The target is a TonB family protein from a Brevundimonas species, possibly a single domain of it. Its binding site combines an exposed strand edge with neighbouring helices and loops. All structures and binding effects described here are computed, not measured.

Target sequence: MMLVVAAVLGLVGVQEAAPTPLTPFRDVPWTRSPQVEYPAAALSRGVDRGVVTIDCAVEATGALSDCRTTEDQPAELGFGRMALSAMRQARVDTQRWTQSRVAVRLSFVSSEA

Starting binder, an 88-residue miniprotein: DWEDLITEEDKAIVFETLKPLMEKDGPGDYELINAQKFPDDKSGNDVLNLSFFDPKTKARILAVFDLETKEILEAVKYKGKKLTVKVD

Co-folded model of the target and the binder:
Amino acid sequence: MMLVVAAVLGLVGVQEAAPTPLTPFRDVPWTRSPQVEYPAAALSRGVDRGVVTIDCAVEATGALSDCRTTEDQPAELGFGRMALSAMRQARVDTQRWTQSRVAVRLSFVSSEA
Amino acid sequence: DWEDLITEEDKAIVFETLKPLMEKDGPGDYELINAQKFPDDKSGNDVLNLSFFDPKTKARILAVFDLETKEILEAVKYKGKKLTVKVD
Repeated sequence: MMLVVAAVLGLVGVQEAAPTPLTPFRDVPWTRSPQVEYPAAALSRGVDRGVVTIDCAVEATGALSDCRTTEDQPAELGFGRMALSAMRQARVDTQRWTQSRVAVRLSFVSSEA
Repeated sequence: DWEDLITEEDKAIVFETLKPLMEKDGPGDYELINAQKFPDDKSGNDVLNLSFFDPKTKARILAVFDLETKEILEAVKYKGKKLTVKVD
């Protein structure tokens, strides 16, 4: 009897655990994809690479809110700000995306054409 | 429409302010081709990220315009670069 109760409680506890890592989600069904621009500050300083990891709450309308940057490298060059602006204008298809949050990783590259 | 984010009056201020940068390496014929509005981290003011293109030279300008103070906060001219952003 106690072994059966312990097994049931263990399964419930495992199912209650939510993922804590802010890992980017693949294949987000955008109805309006993030329109991300390269920051002028980074370009003017000759910085040719940047990375932002950002997650946001998905509203019932598909709009994004409560956005949080968890990676913004190099810092203070505007990469995070441009990502945040783009996410606030993006929309998710809530008929296909049922999770409460979306996470993306943005890679910025400046290269010789 | 991004064109609605900037008035003709403010556009005239922007072009006049950027004129030295636009003409630095000779006559330019820059067109404003995009704008994006966002709050500035330091001031909290609404600012525009402005993109310019000169079809004759293929040079570009990125600038940040403060809609409240009417100042250009940042500007850079570049050419021969491909700027890409990959979204995972």

The binder's fifth strand pairs with the target backbone between R105 and A113, while its other strands cover the target helices carrying L43 and M82. Each mutant is a set of binder substitutions made in the template, the best design so far.

## Mutant 1

The outcome of Q to E at position 36, L to F at 83 and D to Y at 88 is a predicted loss of binding. Binder residue 36 keeps its hydrogen bond to target S85 but loses the one to the target Q35 backbone, plausibly because glutamate lacks glutamine's donor group. Binder F83 meets the same partners as leucine, and the added packing of binder Y88 on target R105 brings no net benefit.

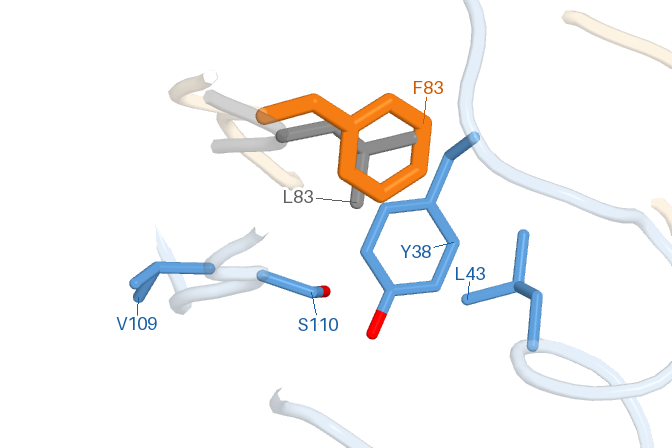
L to F at position 83 beside target Y38, L43 and S110, with the old side chain gray, the new one orange and target residues blue. Each close-up shows one of several predicted models, with close polar atoms joined by dashes; a bond that most other predictions lack is treated as absent in the text.

## Mutant 2

With D to Y at position 41 and K to T at 81, the binder is predicted to outperform the template. In a binder loop, aspartate touched only target R81. Tyrosine also reaches target E76 and G78 and hydrogen-bonds to target D72. This broader contact probably outweighs the salt bridge that binder position 81 loses with target E112. Both substitutions enter the template.

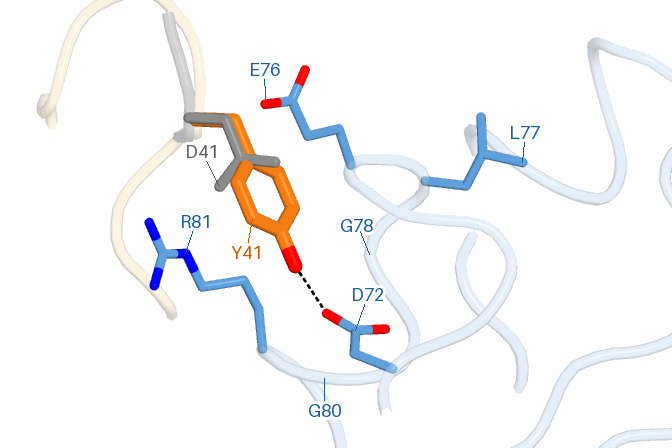
D to Y at position 41 near target D72, E76 and R81, with the old binder laid onto the new pose.

## Mutant 3

A mutant with Q to F at position 36, F to Y at 38 and D to Q at 88 is expected to bind more tightly than the template. On the binder's first strand, F36 trades backbone hydrogen bonds for broad packing against target Q35, V36, E37, M82, S85 and A86. Binder residues 38 and 88 keep their contacts. The ring at 36 is the likeliest contributor, although removing a charge at 88 may also matter. All three are carried forward.

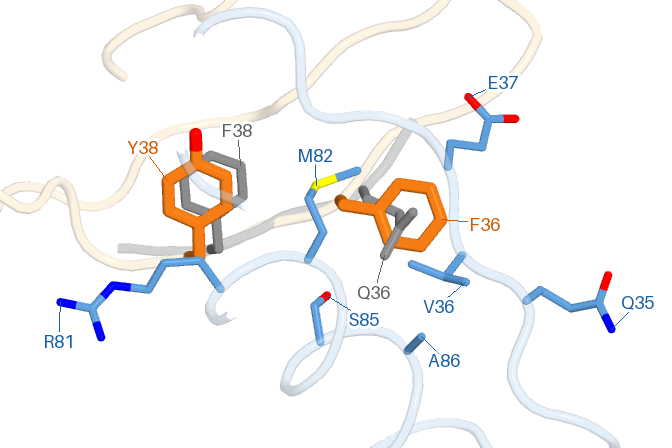
Q to F at position 36 and F to Y at 38, with target V36, R81, M82 and S85.

## Mutant 4

For N to F at position 34 with Q to R at 88, the prediction is much looser binding. Phenylalanine cannot reproduce the hydrogen bond from binder N34 to target E37. Binder R88, now a positive charge near target R105, loses its backbone bond to that residue. The whole binder shifts, and its F36 loses part of its packing.

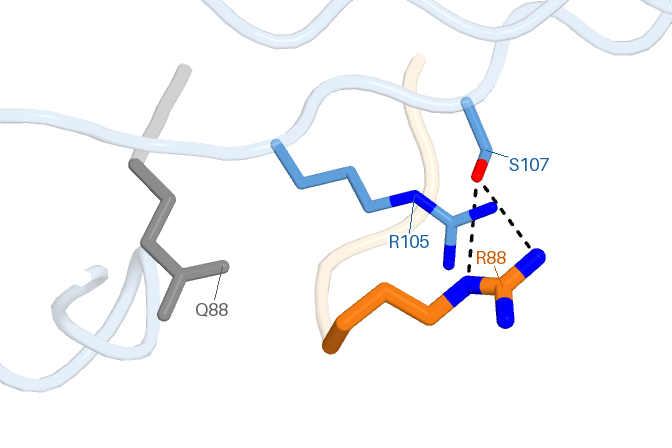
Q to R at position 88 near target R105 and S107, with the old binder laid onto the new pose.

## Mutant 5

With L to A at position 62 and T to K at 81, predicted binding is enhanced. On the binder's third strand, leucine touched target Y38, A40 and L43, whereas alanine touches only A40. Binder K81 turns a hydrogen bond with target E112 back into a salt bridge, and binder D40 and Y41 gain hydrogen bonds to target R81. The smaller residue may let the surfaces settle together, but its effect cannot be separated from the lysine's. Both are kept.

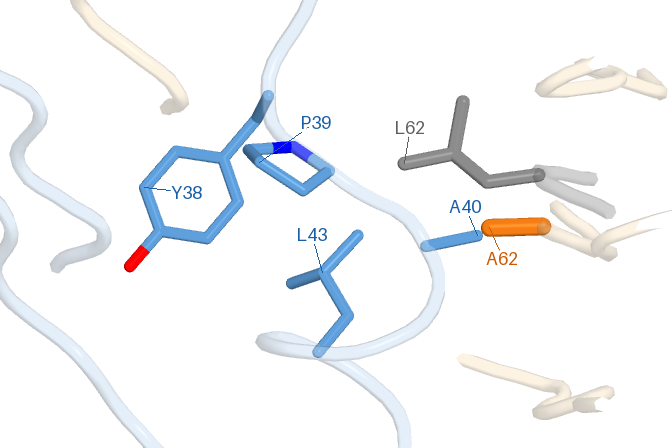
L to A at position 62, facing target Y38, A40 and L43.

## Mutant 6

Should P to Y at position 39, A to T at 75 and G to Y at 80 be made, recognition is predicted to deteriorate sharply. Binder residues 39 and 80 retain their backbone bonds to target R81 and A113, and residue 75 still only grazes target S44. However, binder Y41 loses target D72 and E76. Replacing proline may disturb the nearby loop that presents this tyrosine.

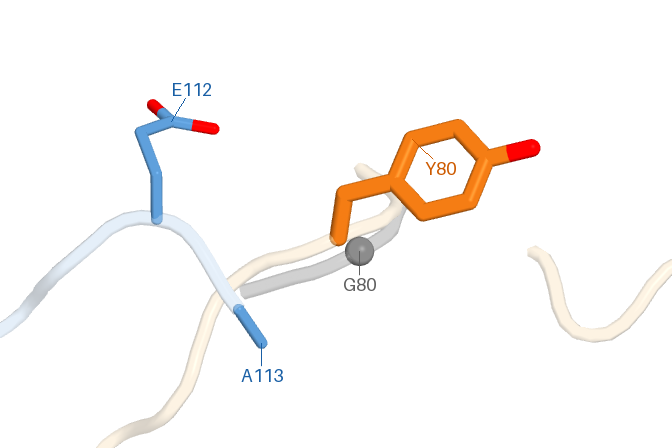
G to Y at position 80 beside target E112 and A113.

## Mutant 7

The outcome of N to D at position 34 and A to L at 63 is a large predicted loss of binding. No reliable bound arrangement emerges, so explanations are tentative. Aspartate would put a negative charge where binder N34 hydrogen-bonded to acidic target E37. Leucine adds bulk where binder A63 only skimmed target A40.

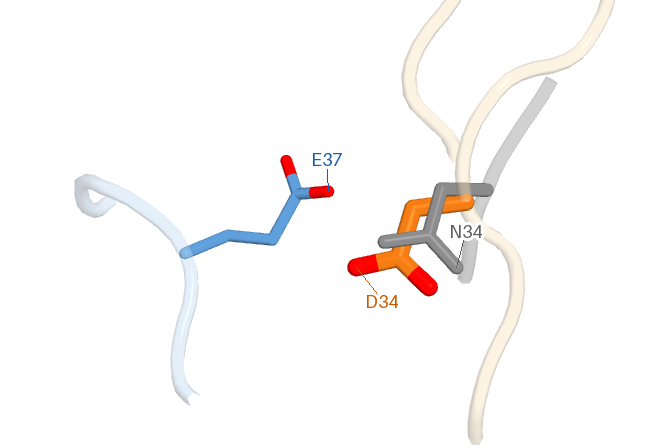
N to D at position 34 near target E37, with the mutant laid onto the template's pose.

## Mutant 8

The mutant with Y to W at position 38, L to R at 83 and Q to K at 88 performs far worse than the template in the prediction. Again the binder's placement is uncertain. Arginine would bring a charge into the largely nonpolar contact of binder L83 with target Y38 and L43, and lysine would approach positively charged target R105. Either could be costly.

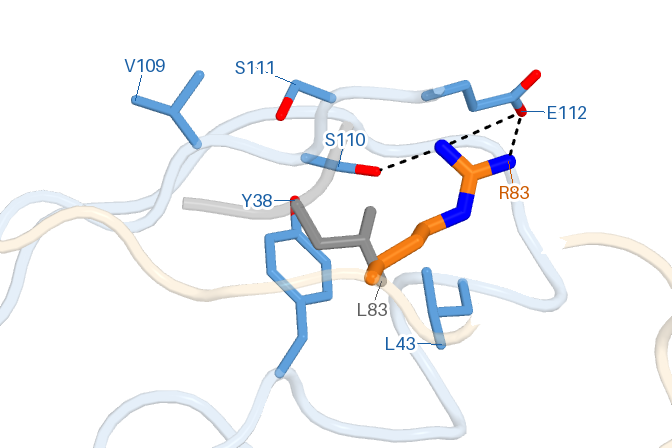
L to R at position 83 among target Y38, L43 and S110.

## Mutant 9

With Y to F at position 78, G to A at 80 and L to I at 83, the binder is expected to hold less tightly than the template. Binder residues 78 and 80 keep their contacts with target L43 and A113, respectively. Binder I83 still meets target Y38 but loses L43 and S110, suggesting that a side chain branched near the backbone fits less well here.

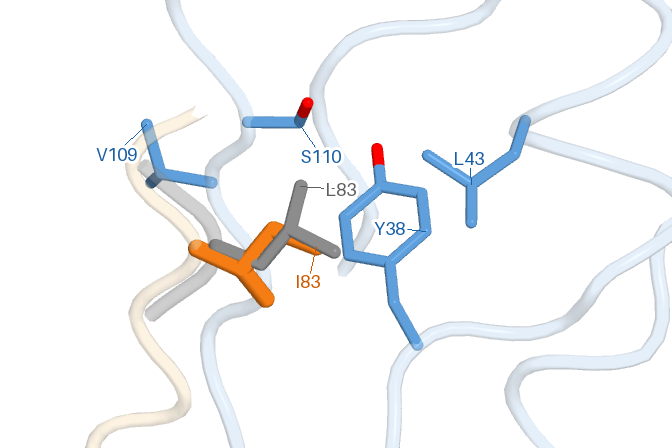
L to I at position 83, with target Y38, L43 and S110.

## Mutant 10

For V to Y at position 76, K to N at 82 and T to Y at 84, the computed result is much looser binding. Binder N82 and Y84 preserve the strand pairing and add packing on target A113 and V109, respectively. Binder Y76 meets target L43 and S44, as valine did. Binder D40 and Y41 lose hydrogen bonds to target R81, but the contacts do not readily explain so large a decline.

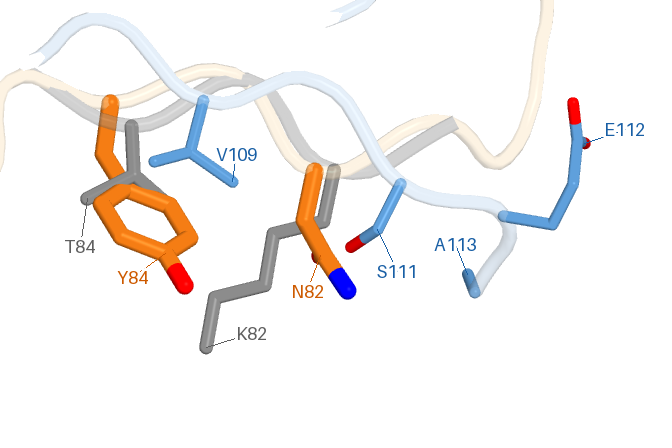
K to N at position 82 and T to Y at 84, along target V109, S111 and A113.

## Mutant 11

With K to Y at position 37 and S to L at 51, predicted binding is greatly diminished. Binder Y37 gains a backbone hydrogen bond to target S85, while L51 loses serine's slight contact with target E37. The damage may be indirect, since binder Y41 loses its bonds to target D72 and the target R81 backbone.

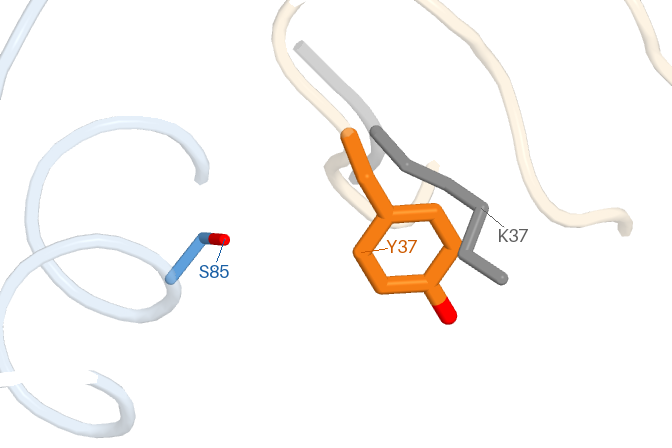
K to Y at position 37 beside target S85.

## Mutant 12

Should Y to L at position 78, K to V at 81 and L to V at 83 be made, recognition is expected to deteriorate. Binder L78 still rests on target L43, but the shorter V83 no longer reaches it, echoing the isoleucine mutant. Binder V81 also gives up the salt bridge to target E112. Both losses could contribute.

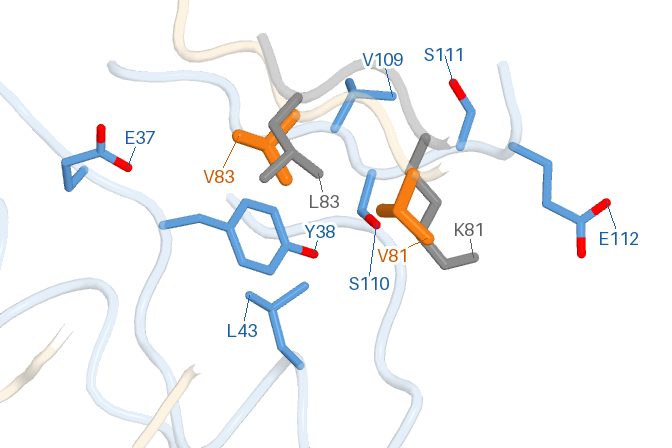
L to V at position 83 and K to V at 81, with target Y38, L43 and E112.

## Mutant 13

The outcome of E to S at position 74 and G to N at 80 is no real change in predicted binding. Binder S74 loses glutamate's hydrogen bond to target S44 and salt bridge to target R45, while N80 keeps the backbone bond to target A113. New packing of binder V64 on target A40 and A41 may compensate, or the salt bridge may be worth little. The template is retained.

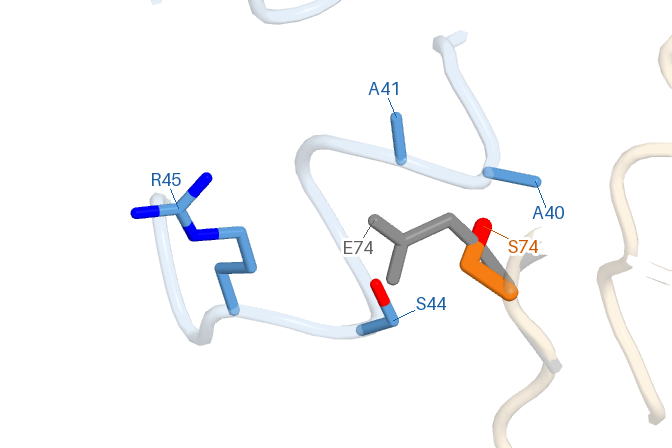
E to S at position 74 near target A41, S44 and R45.

## Mutant 14

The mutant with Y to W at position 38, A to V at 63 and V to I at 85 is predicted to perform on par with the template. Binder W38 packs on target R81 and M82 as tyrosine did, and V63 stays at the margin. Binder I85 adds target L106 to its contacts with V36 and F108. The tolerance of tryptophan points toward the charged substitutions as the problem in mutant 8. The template stays unchanged.

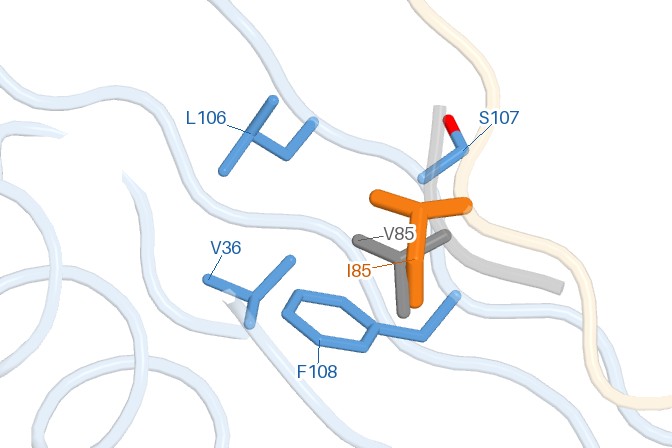
V to I at position 85 among target V36, L106 and F108.

## Mutant 15

With E to A at position 74 and K to A at 81, the binder is expected to bind far less tightly than the template. The salt bridges to target R45 and E112 both disappear, and binder L83 loses target L43. Earlier mutants managed without one bridge or the other, so losing both may be what matters, though alanine also removes packing surface.

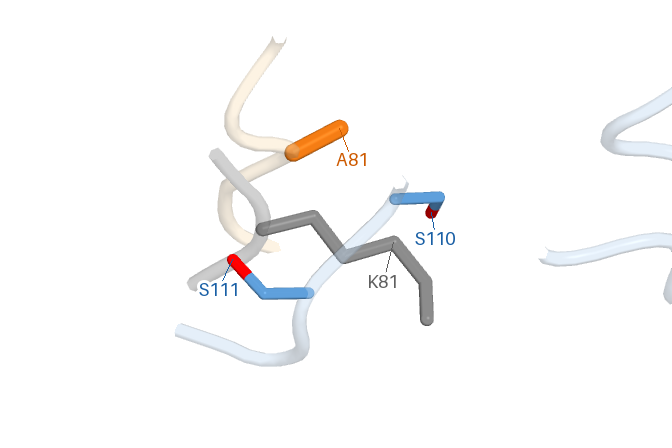
K to A at position 81 near target S110 and S111, with the old binder laid onto the new pose.

## Mutant 16

For V to I at position 64 with K to F at 82, the prediction is looser binding. Binder I64 packs on target A40 and A41, which valine only brushed. Binder F82 keeps the backbone bond to target S111 and adds packing on A113. These gains coincide with the loss of hydrogen bonds from binder D40 and Y41 to target R81, so the extra bulk may unsettle the fit elsewhere.

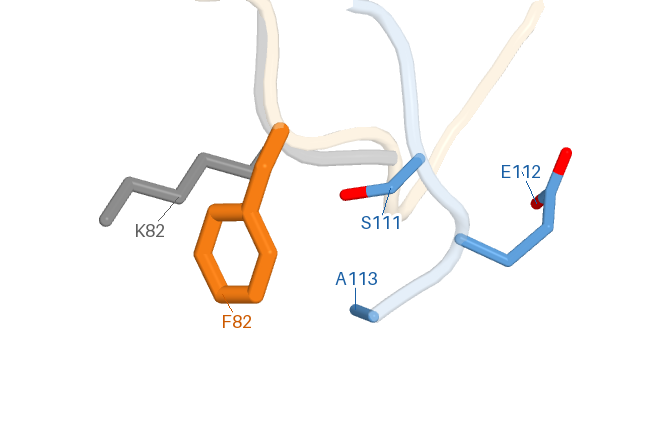
K to F at position 82 beside target S111, E112 and A113.

## Mutant 17

With Y to K at position 41 and Q to L at 88, predicted binding is strongly diminished. Binder K41 forms a salt bridge with target E76 but lacks tyrosine's hydrogen bonds to target D72 and the R81 backbone. Binder L88 packs on target R105 without the former backbone bond. The new charge pair apparently cannot offset these losses.

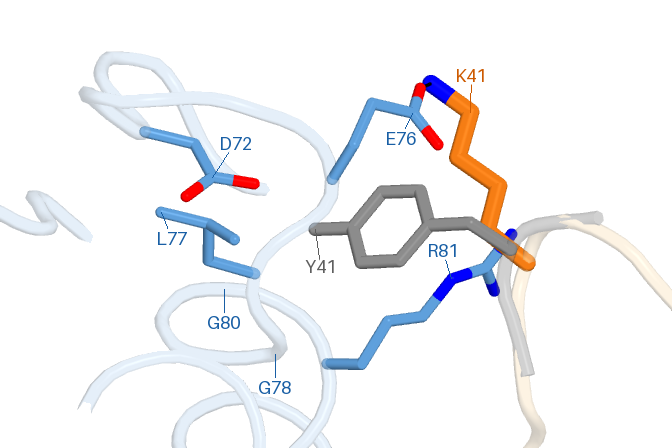
Y to K at position 41 near target D72, E76 and R81.

## Mutant 18

Should A to I at position 63, K to R at 86 and Q to R at 88 be made, recognition is predicted to deteriorate markedly. Binder I63 makes no consistent target contact, and R86 keeps the backbone bond to target S107. Binder R88 loses its backbone bond and lies close to target R105, where like charges probably repel.

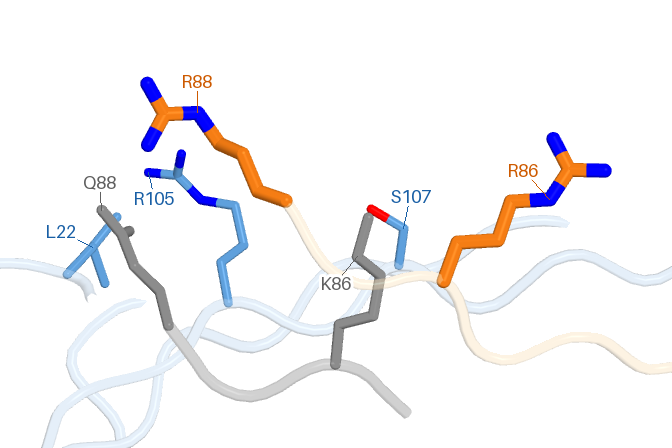
Q to R at position 88 and K to R at 86 near target R105 and S107, with the old binder laid onto the new pose.

## What the target favors

The best design is mutant 5, which has a confidently modelled interface and is predicted to bind far better than the starting binder. It carries Q to F at position 36, F to Y at 38, D to Y at 41, L to A at 62 and D to Q at 88.

Final sequence: DWEDLITEEDKAIVFETLKPLMEKDGPGDYELINAFKYPDYKSGNDVLNLSFFDPKTKARIAAVFDLETKEILEAVKYKGKKLTVKVQ

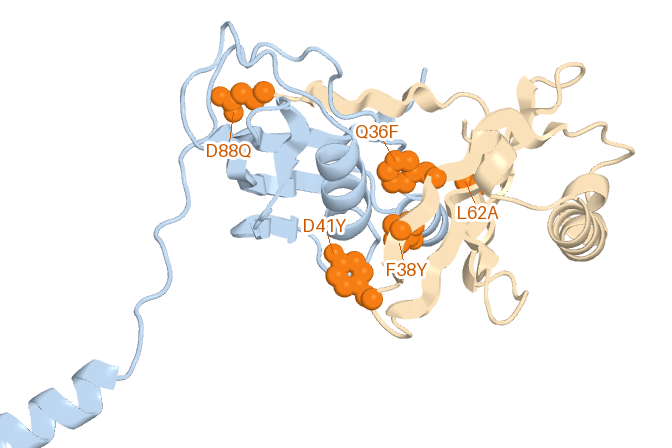
The final complex, with the target pale blue, the binder pale orange and side chains that differ from the start as orange spheres.

The predictions favor continuous backbone pairing through binder positions 80 to 88, supported by leucine at 83 against target Y38 and L43, valine or isoleucine at 85, and neutral glutamine at 88. Across the site, they favor aromatic residues at binder positions 36 and 38 over target M82, tyrosine at 41 reaching target D72 and R81, and asparagine at 34 for target E37. Alanine suits binder position 62, and at least one of the salt bridges from binder E74 and K81 appears worth keeping.

Because every mutant combines substitutions, these preferences remain inferences. The predictions argue against a positive charge at binder position 88, a negative charge at 34, replacing leucine at 83, and added bulk that comes at the expense of the hydrogen bonds around binder Y41.